# Designing a minibinder against an archaeal inorganic pyrophosphatase

The target was an inorganic pyrophosphatase from Archaea: MNYHDIDIGENVPEIFRAVIEIPRESRNKYEMHDELLILDRVLHSSLTYPTNYGFIPQTQAKDGDALDILVWSRFPLDPRCVVTVRPLGMLKMRDEQGEDNKILAVPYNDPFFEDTVDIEDVQEGFLKEMTQFFKRYKELEEGKTTTVEGWFPKEVAKEYLLDAMERYNELKNR

The starting design was a 75-residue minibinder: KDIDDYTPEEQKLTKEVVRIYRKYRKRILAAKSDEERERLYREAEEEIRRAGIPDDFPGWFYLDPLKILIRRLRR

Predicted starting complex, target first:
């Protein structure tokens, strides 16, 4: 079973599925390769992932990989967890290989997030924590750079998600 | 440019670009032809320019999701 091909859901881009690779607060950078969970590396810094981190199935970003997602939950989610989410916004960033944007989302029906519906509802301190993480998590690695360009509202996240789905579907039909 | 490098003036400009983006997104969704959507895109671009947004300001990134939307609606 390839987790990248599981059904994204019926109500995209309002509600969709994400596959978790890395639990929040982890220093272990896990990656899914088909059904295998591979430890890519332990992060060199004391920084930990501020949210759960993974990918959106049935998508392809411009770099050829599935579109990345940050899933904000109260507690860590286990790797391989398939979670149904709704988007809050998008982190626009670049790395040494180009565009590296990430959707920010929450579990779609968790009462804790009832009043969190767009990027404006995310506390400034949390946005700063996530920004700092992505600016610095590869800082000690030779030849790697990151630039965090900003946080964008959910309308932008939805448009980028639909674009990534279209790209995935075009490859499947060739 | 990193988000940390923005001055208070640049942050204010960003809010204005978001307002323009949201306005034209609604209009593009409501438009009935590809020609009208292309005209609305050009109007969005002009409105951003009239608001005094510098040509090199990262807020111009908000035109990208409008292009994506127009391309998707053309299908």

The site on the target combined a strand (T147 to F152), a largely hydrophobic patch (M90, F152, P153, V156, Y160) and a helix bearing the acidic E155, E159, D163 and E166. The target's D118 and E120 added further negative charge. The binder met this surface with its N-terminal loop, helix 1 and helix 3.

Nothing was measured in a lab: structures and outcomes alike were computational predictions. Each variant was made from the best design so far, called the current lead, and compared with it. Mutations came in groups, so explanations involving any single one are inferences.

## The hydrophobic patch and the strand

The first variant combined Y62Q and L69A, and its predicted affinity fell far below that of the current lead, the starting design. In binder helix 3, Y62 had rested on target F152, P153 and V156, and L69 against target E159. The variant could not be placed confidently, so its contacts were unknown, but both mutations removed nonpolar surface that probably helped cover the site.

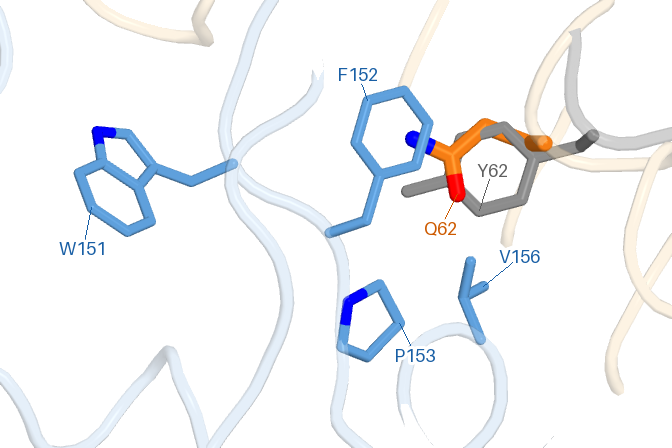
Y62Q laid onto the earlier pose near target F152, P153 and V156, with the old side chain gray, the new one orange and target residues blue. Here and below, any dashes link polar atoms that lie close in one sampled model; the text goes by what most predictions agree on, which may be fewer bonds.

The variant with K1R, Y21K and F61I was predicted to be a much worse binder. Binder K1 had only grazed the strand, whereas Y21 in helix 1 had lain against target E155 and V156, and F61 against target K92, E149 and F152. No reliable pose emerged, and losing the broad faces of both rings seemed the likelier cause.

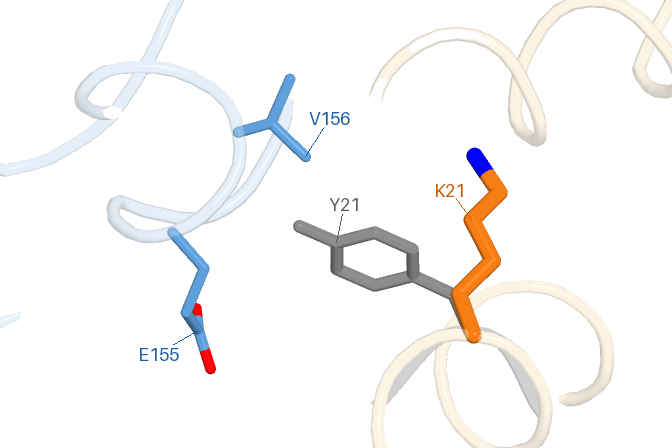
Y21K superimposed on the earlier pose beside target E155 and V156.

Checked in silico, K1D, I3V and F61G looked like a major downgrade. Binder I3 had formed a backbone hydrogen bond with target V148 and touched G150, and valine could in principle keep that bond. Glycine at 61, however, removed the whole ring and tends to destabilize helices. The binding mode became uncertain.

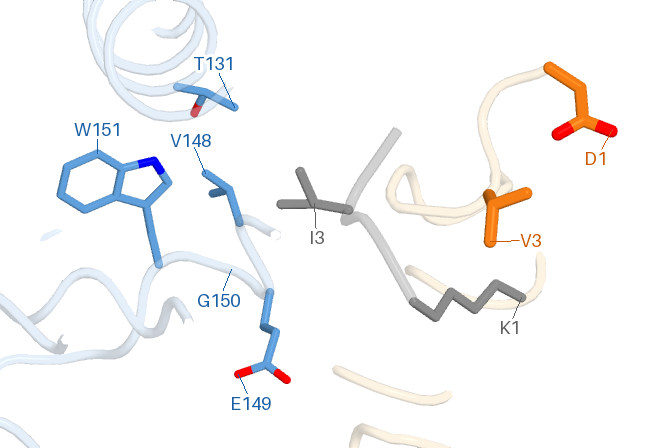
I3V and K1D laid onto the earlier pose near target V148, E149 and G150.

The sequence containing I3L, F61K and L69I was predicted to bind far more loosely, again without a dependable pose. The mutations at binder positions 3 and 69 changed shape while preserving hydrophobicity. F61K was more drastic, plausibly placing a positive charge beside target K92 where a ring had been.

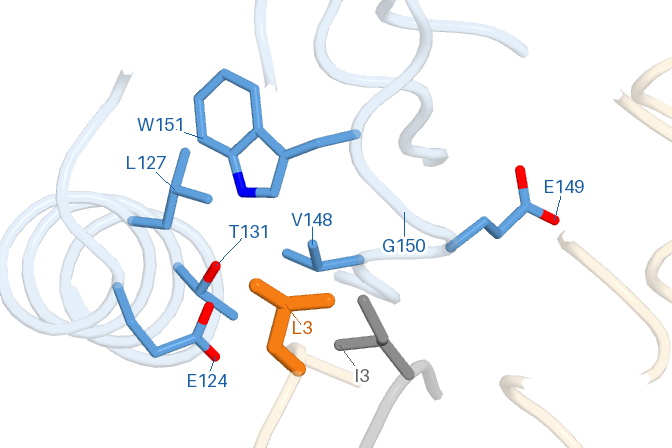
I3L superimposed on the earlier pose near target T131, V148 and G150.

## The acidic surface

With R22N, D64N and L69I, predicted affinity declined steeply. R22 in binder helix 1 had formed salt bridges with target D118, E120 and E155, while binder D64 had only brushed target Y160. The new complex was unresolved, but short, neutral asparagine could not be expected to replace arginine's reach or charge.

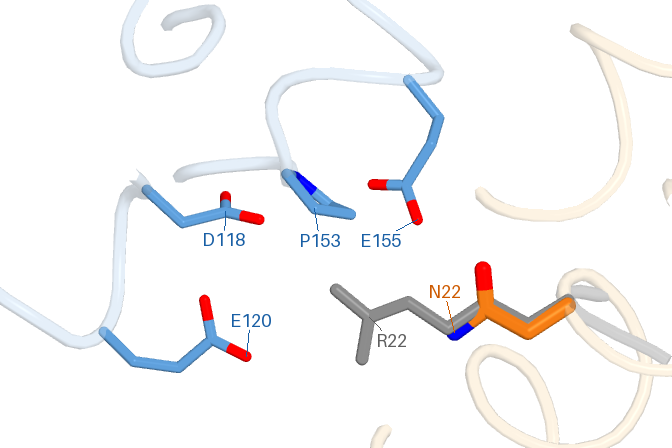
R22N laid onto the earlier pose facing target D118, E120 and E155.

The I3T, Y21F and L69Y variant was modelled as a much poorer binder than the current lead. It made the binder's loop more polar beside target G150, removed a hydroxyl near target E155 and put a bulky ring by target E159. With no trustworthy pose, the contacts could not show which mattered.

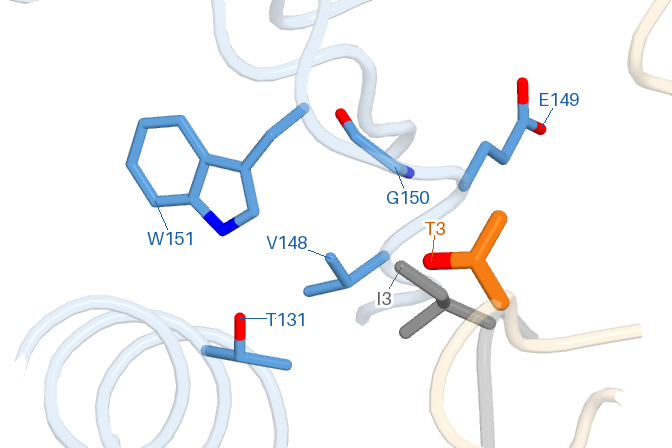
I3T near target V148, G150 and W151.

In the computation, R22E, I68A and R72Y amounted to a large step down, and the binder's placement was unclear. R22E presumably turned attraction to the target's acidic cluster into repulsion. R72Y removed the charge that had paired with target E159, and I68A shortened a side chain that had lain against target E159, Y160 and D163.

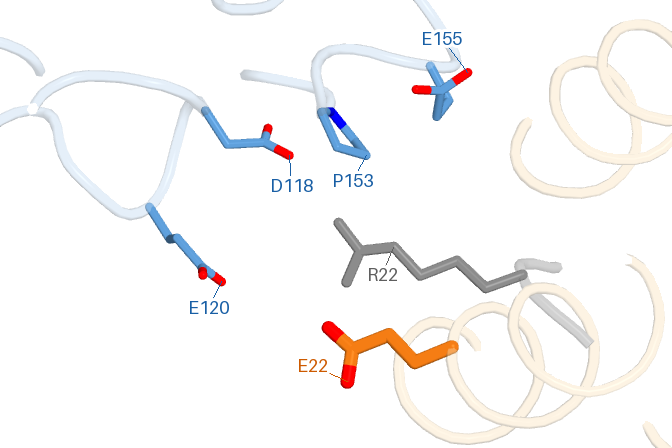
R22E beside target D118, E120, P153 and E155.

The sequence carrying P65T and R72S was expected to bind much more weakly and gave no convincing pose. Binder P65 had sat against target V156, E159 and Y160, where threonine would introduce a polar group. Serine at 72 could neither supply a salt bridge to target E159 nor plausibly reach L162, as arginine had.

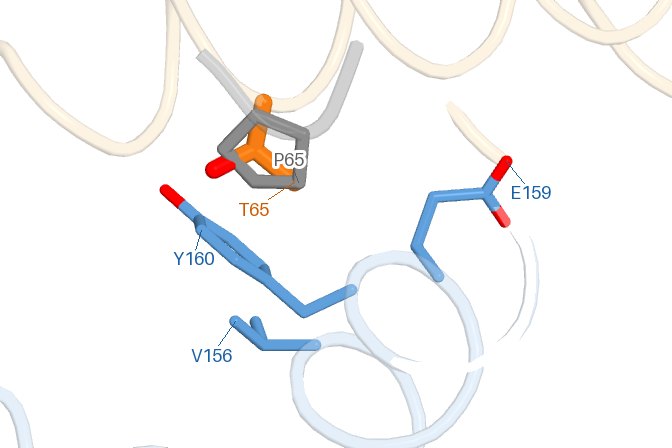
P65T superimposed on the earlier pose near target V156, E159 and Y160.

For R22E, L69F and R72D, the prediction was a sharp drop in affinity, with no settled binding mode. Both binder arginines had faced target carboxylates, so reversing their charges probably caused repulsion on helices 1 and 3 at once. Any effect of the larger ring at 69 could not be separated out.

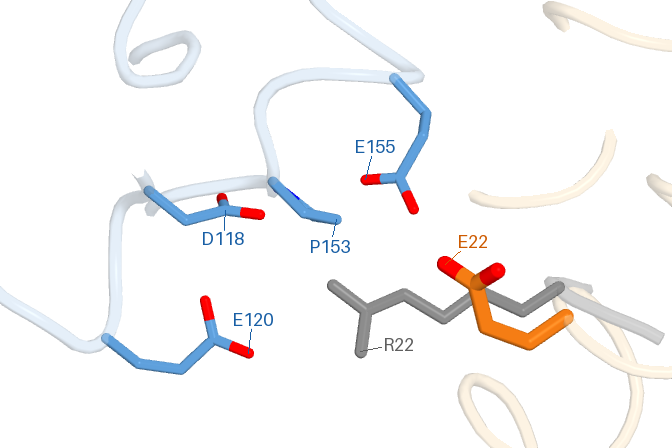
R22E laid onto the earlier pose opposite target D118, E120 and E155.

## The binder's N-terminal loop

The I3Y and V17L variant was predicted to be a better binder and became the current lead. Binder Y3 kept the backbone hydrogen bond to target V148 and the contact with G150, while also reaching T131 and W151. Nearby, binder D5 gained a salt bridge with target K135, and binder Y6 a hydrogen bond to the backbone of target E149, although binder P65 lost touch with target Y160.

The larger ring may have seated the loop more firmly. Position 17 in binder helix 1 made no lasting target contact before or after, but an indirect contribution remained possible.

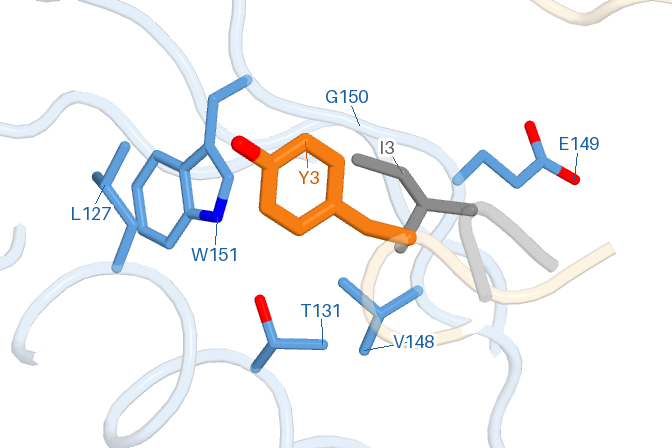
I3Y among target T131, V148, G150 and W151.

Assessed in silico, Y3F with R72N looked far worse than this new lead. Binder F3 held on to target V148 and G150 but lost T131 and W151, and binder Y6 lost its hydrogen bond. Binder N72 traded the salt bridge with target E159 and the packing on L162 for a hydrogen bond to the E159 backbone. The missing hydroxyl, the missing charge or both could have been responsible.

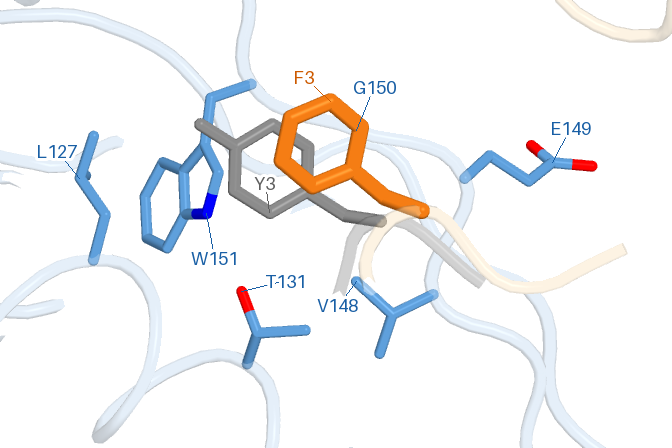
Y3F near target T131, V148, G150 and W151.

## Helix against helix

The sequence containing V18P, P65V and I68L was predicted to bind far more tightly and took over as the current lead, retaining Y3 and L17. Binder V65 touched target V156 and E159, just as proline had. Binder L68 kept target D163 but lost isoleucine's contacts with E159 and Y160, and P18 in binder helix 1 only skimmed target P153.

These contacts did not explain the gain. Valine restored a backbone NH and leucine favors helices more than isoleucine, so helix 3 may have been better formed, though the new proline could also have reshaped helix 1.

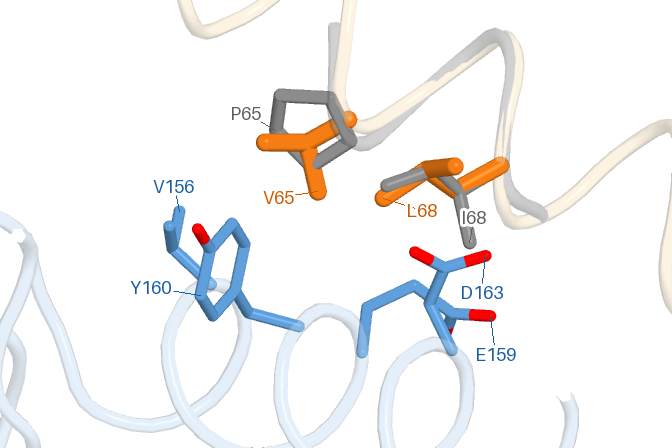
I68L and P65V against target V156, E159, Y160 and D163.

R22A with V65L brought a large decline in predicted affinity. Binder L65 touched the same target residues as valine, V156 and E159, but A22 lost the salt bridges to target D118 and E120. Binder R25 shifted from target E155 to a salt bridge with E159, and binder Y21 left target V156. The lost arginine was the more evident explanation, though crowding by leucine was not excluded.

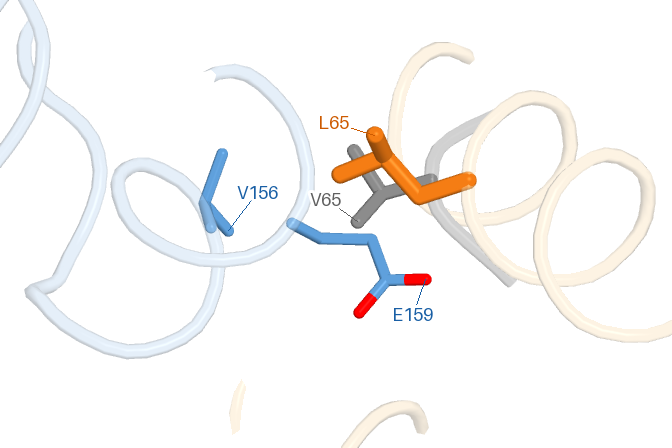
V65L beside target V156 and E159.

## The aromatic contacts and their flanks

The D4E and F61Y variant was predicted to bind about as well as the current lead, which stayed in place. In the binder's loop, E4 switched salt-bridge partner from target K135 to R136, while D2 picked up K135. Binder Y61 kept phenylalanine's contacts with target M90, K92, F152 and V156, though not Y160. Preserving both the acid and the ring apparently preserved the fit.

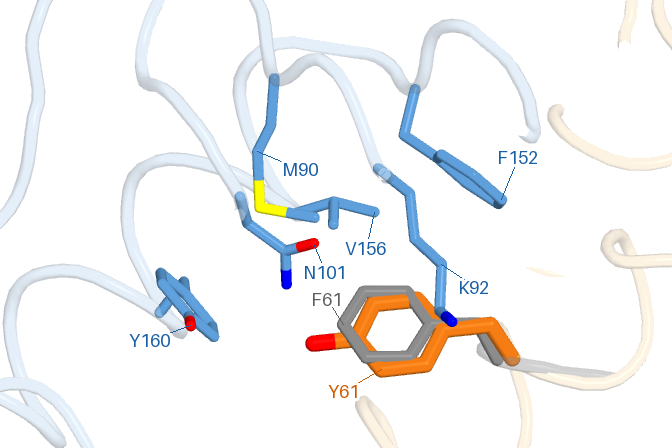
F61Y among target M90, K92, F152, V156 and Y160.

By computation, D2T, D4Y and P58W looked like a downgrade. Binder W58 in helix 3 spread beyond target E149 to G150 and F152. Binder Y4 packed against target T131 and K135 and hydrogen-bonded to the K128 backbone, but the salt bridge was gone. Binder T2 and Y3 both lacked the earlier hydrogen bonds to target V148, and Y3 left G150 and W151. The added packing seemingly did not compensate for dislodging the loop.

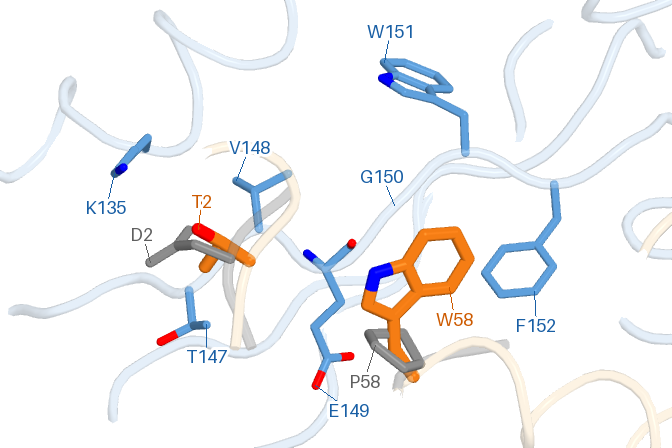
P58W and D2T along target T147, V148, E149, G150 and F152.

The sequence with F61G and R75K was modelled as binding much more loosely. Binder K75, at the C-terminus, kept the salt bridge to target E166, though with less packing. Binder G61 scarcely reached target K92 and F152, leaving behind M90, V156 and Y160, and binder Y3 and Y6 also lost strand contacts. Removing the ring from the hydrophobic patch was probably the main cost.

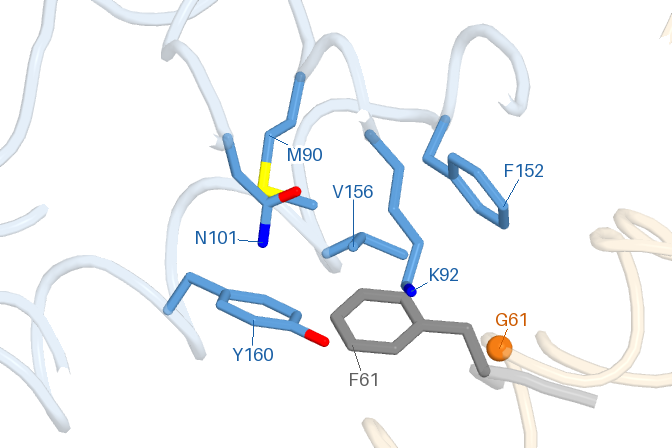
F61G near target M90, K92, F152, V156 and Y160.

For R25I, V65A and L69F, predicted affinity dropped steeply, and no credible pose was found. The variant removed a positive charge beside target E155, shrank the side chain on target V156 and enlarged the one against target E159. Any of these could have upset the fit along the target's helix.

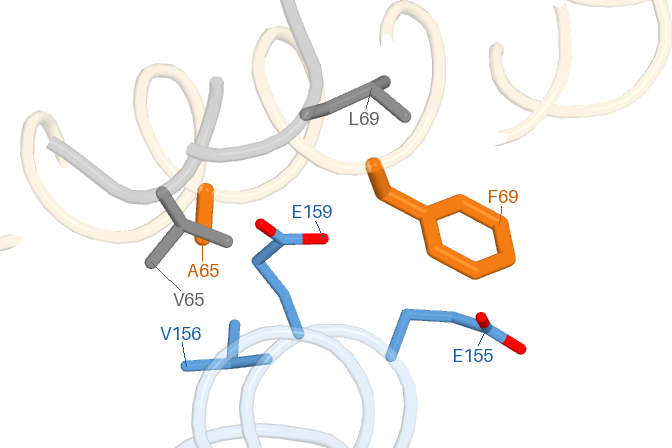
L69F and V65A near target E155, V156 and E159.

## What the target wants from a binder

The best design overall carried I3Y, V17L, V18P, P65V and I68L. It had a confidently modelled interface and was predicted to bind far better than the start.

Its sequence was: KDYDDYTPEEQKLTKELPRIYRKYRKRILAAKSDEERERLYREAEEEIRRAGIPDDFPGWFYLDVLKLLIRRLRR

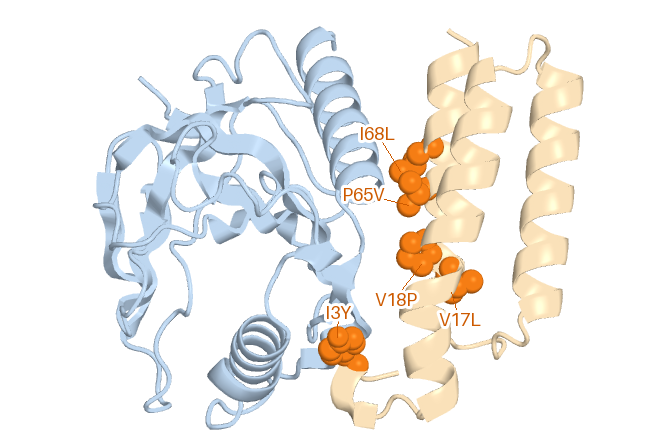
The final complex, with the target pale blue, the binder pale orange and side chains that differ from the start as orange spheres.

The predictions favored aromatic cover for the target's hydrophobic patch: phenylalanine or tyrosine at binder position 61, with binder Y62 and Y21 alongside. Along the strand, they favored tyrosine at binder position 3, backbone hydrogen bonds to target V148 and E149, and an acidic loop near target K135.

On the acidic surface, they favored binder R22 facing target D118 and E120, and binder R72 facing target E159, with binder R25 and R75 beside target E155 and E166. Moderately sized aliphatic side chains, binder V65, L68 and L69, suited the target's helix. Binder L17 and P18 accompanied the gains, but their separate value was unknown.

Although no mutation was tested alone, the predictions argued against removing the ring at 61, neutralizing or reversing R22 or R72, placing an aromatic residue at 69, and adding bulk that displaced the binder's loop from the strand.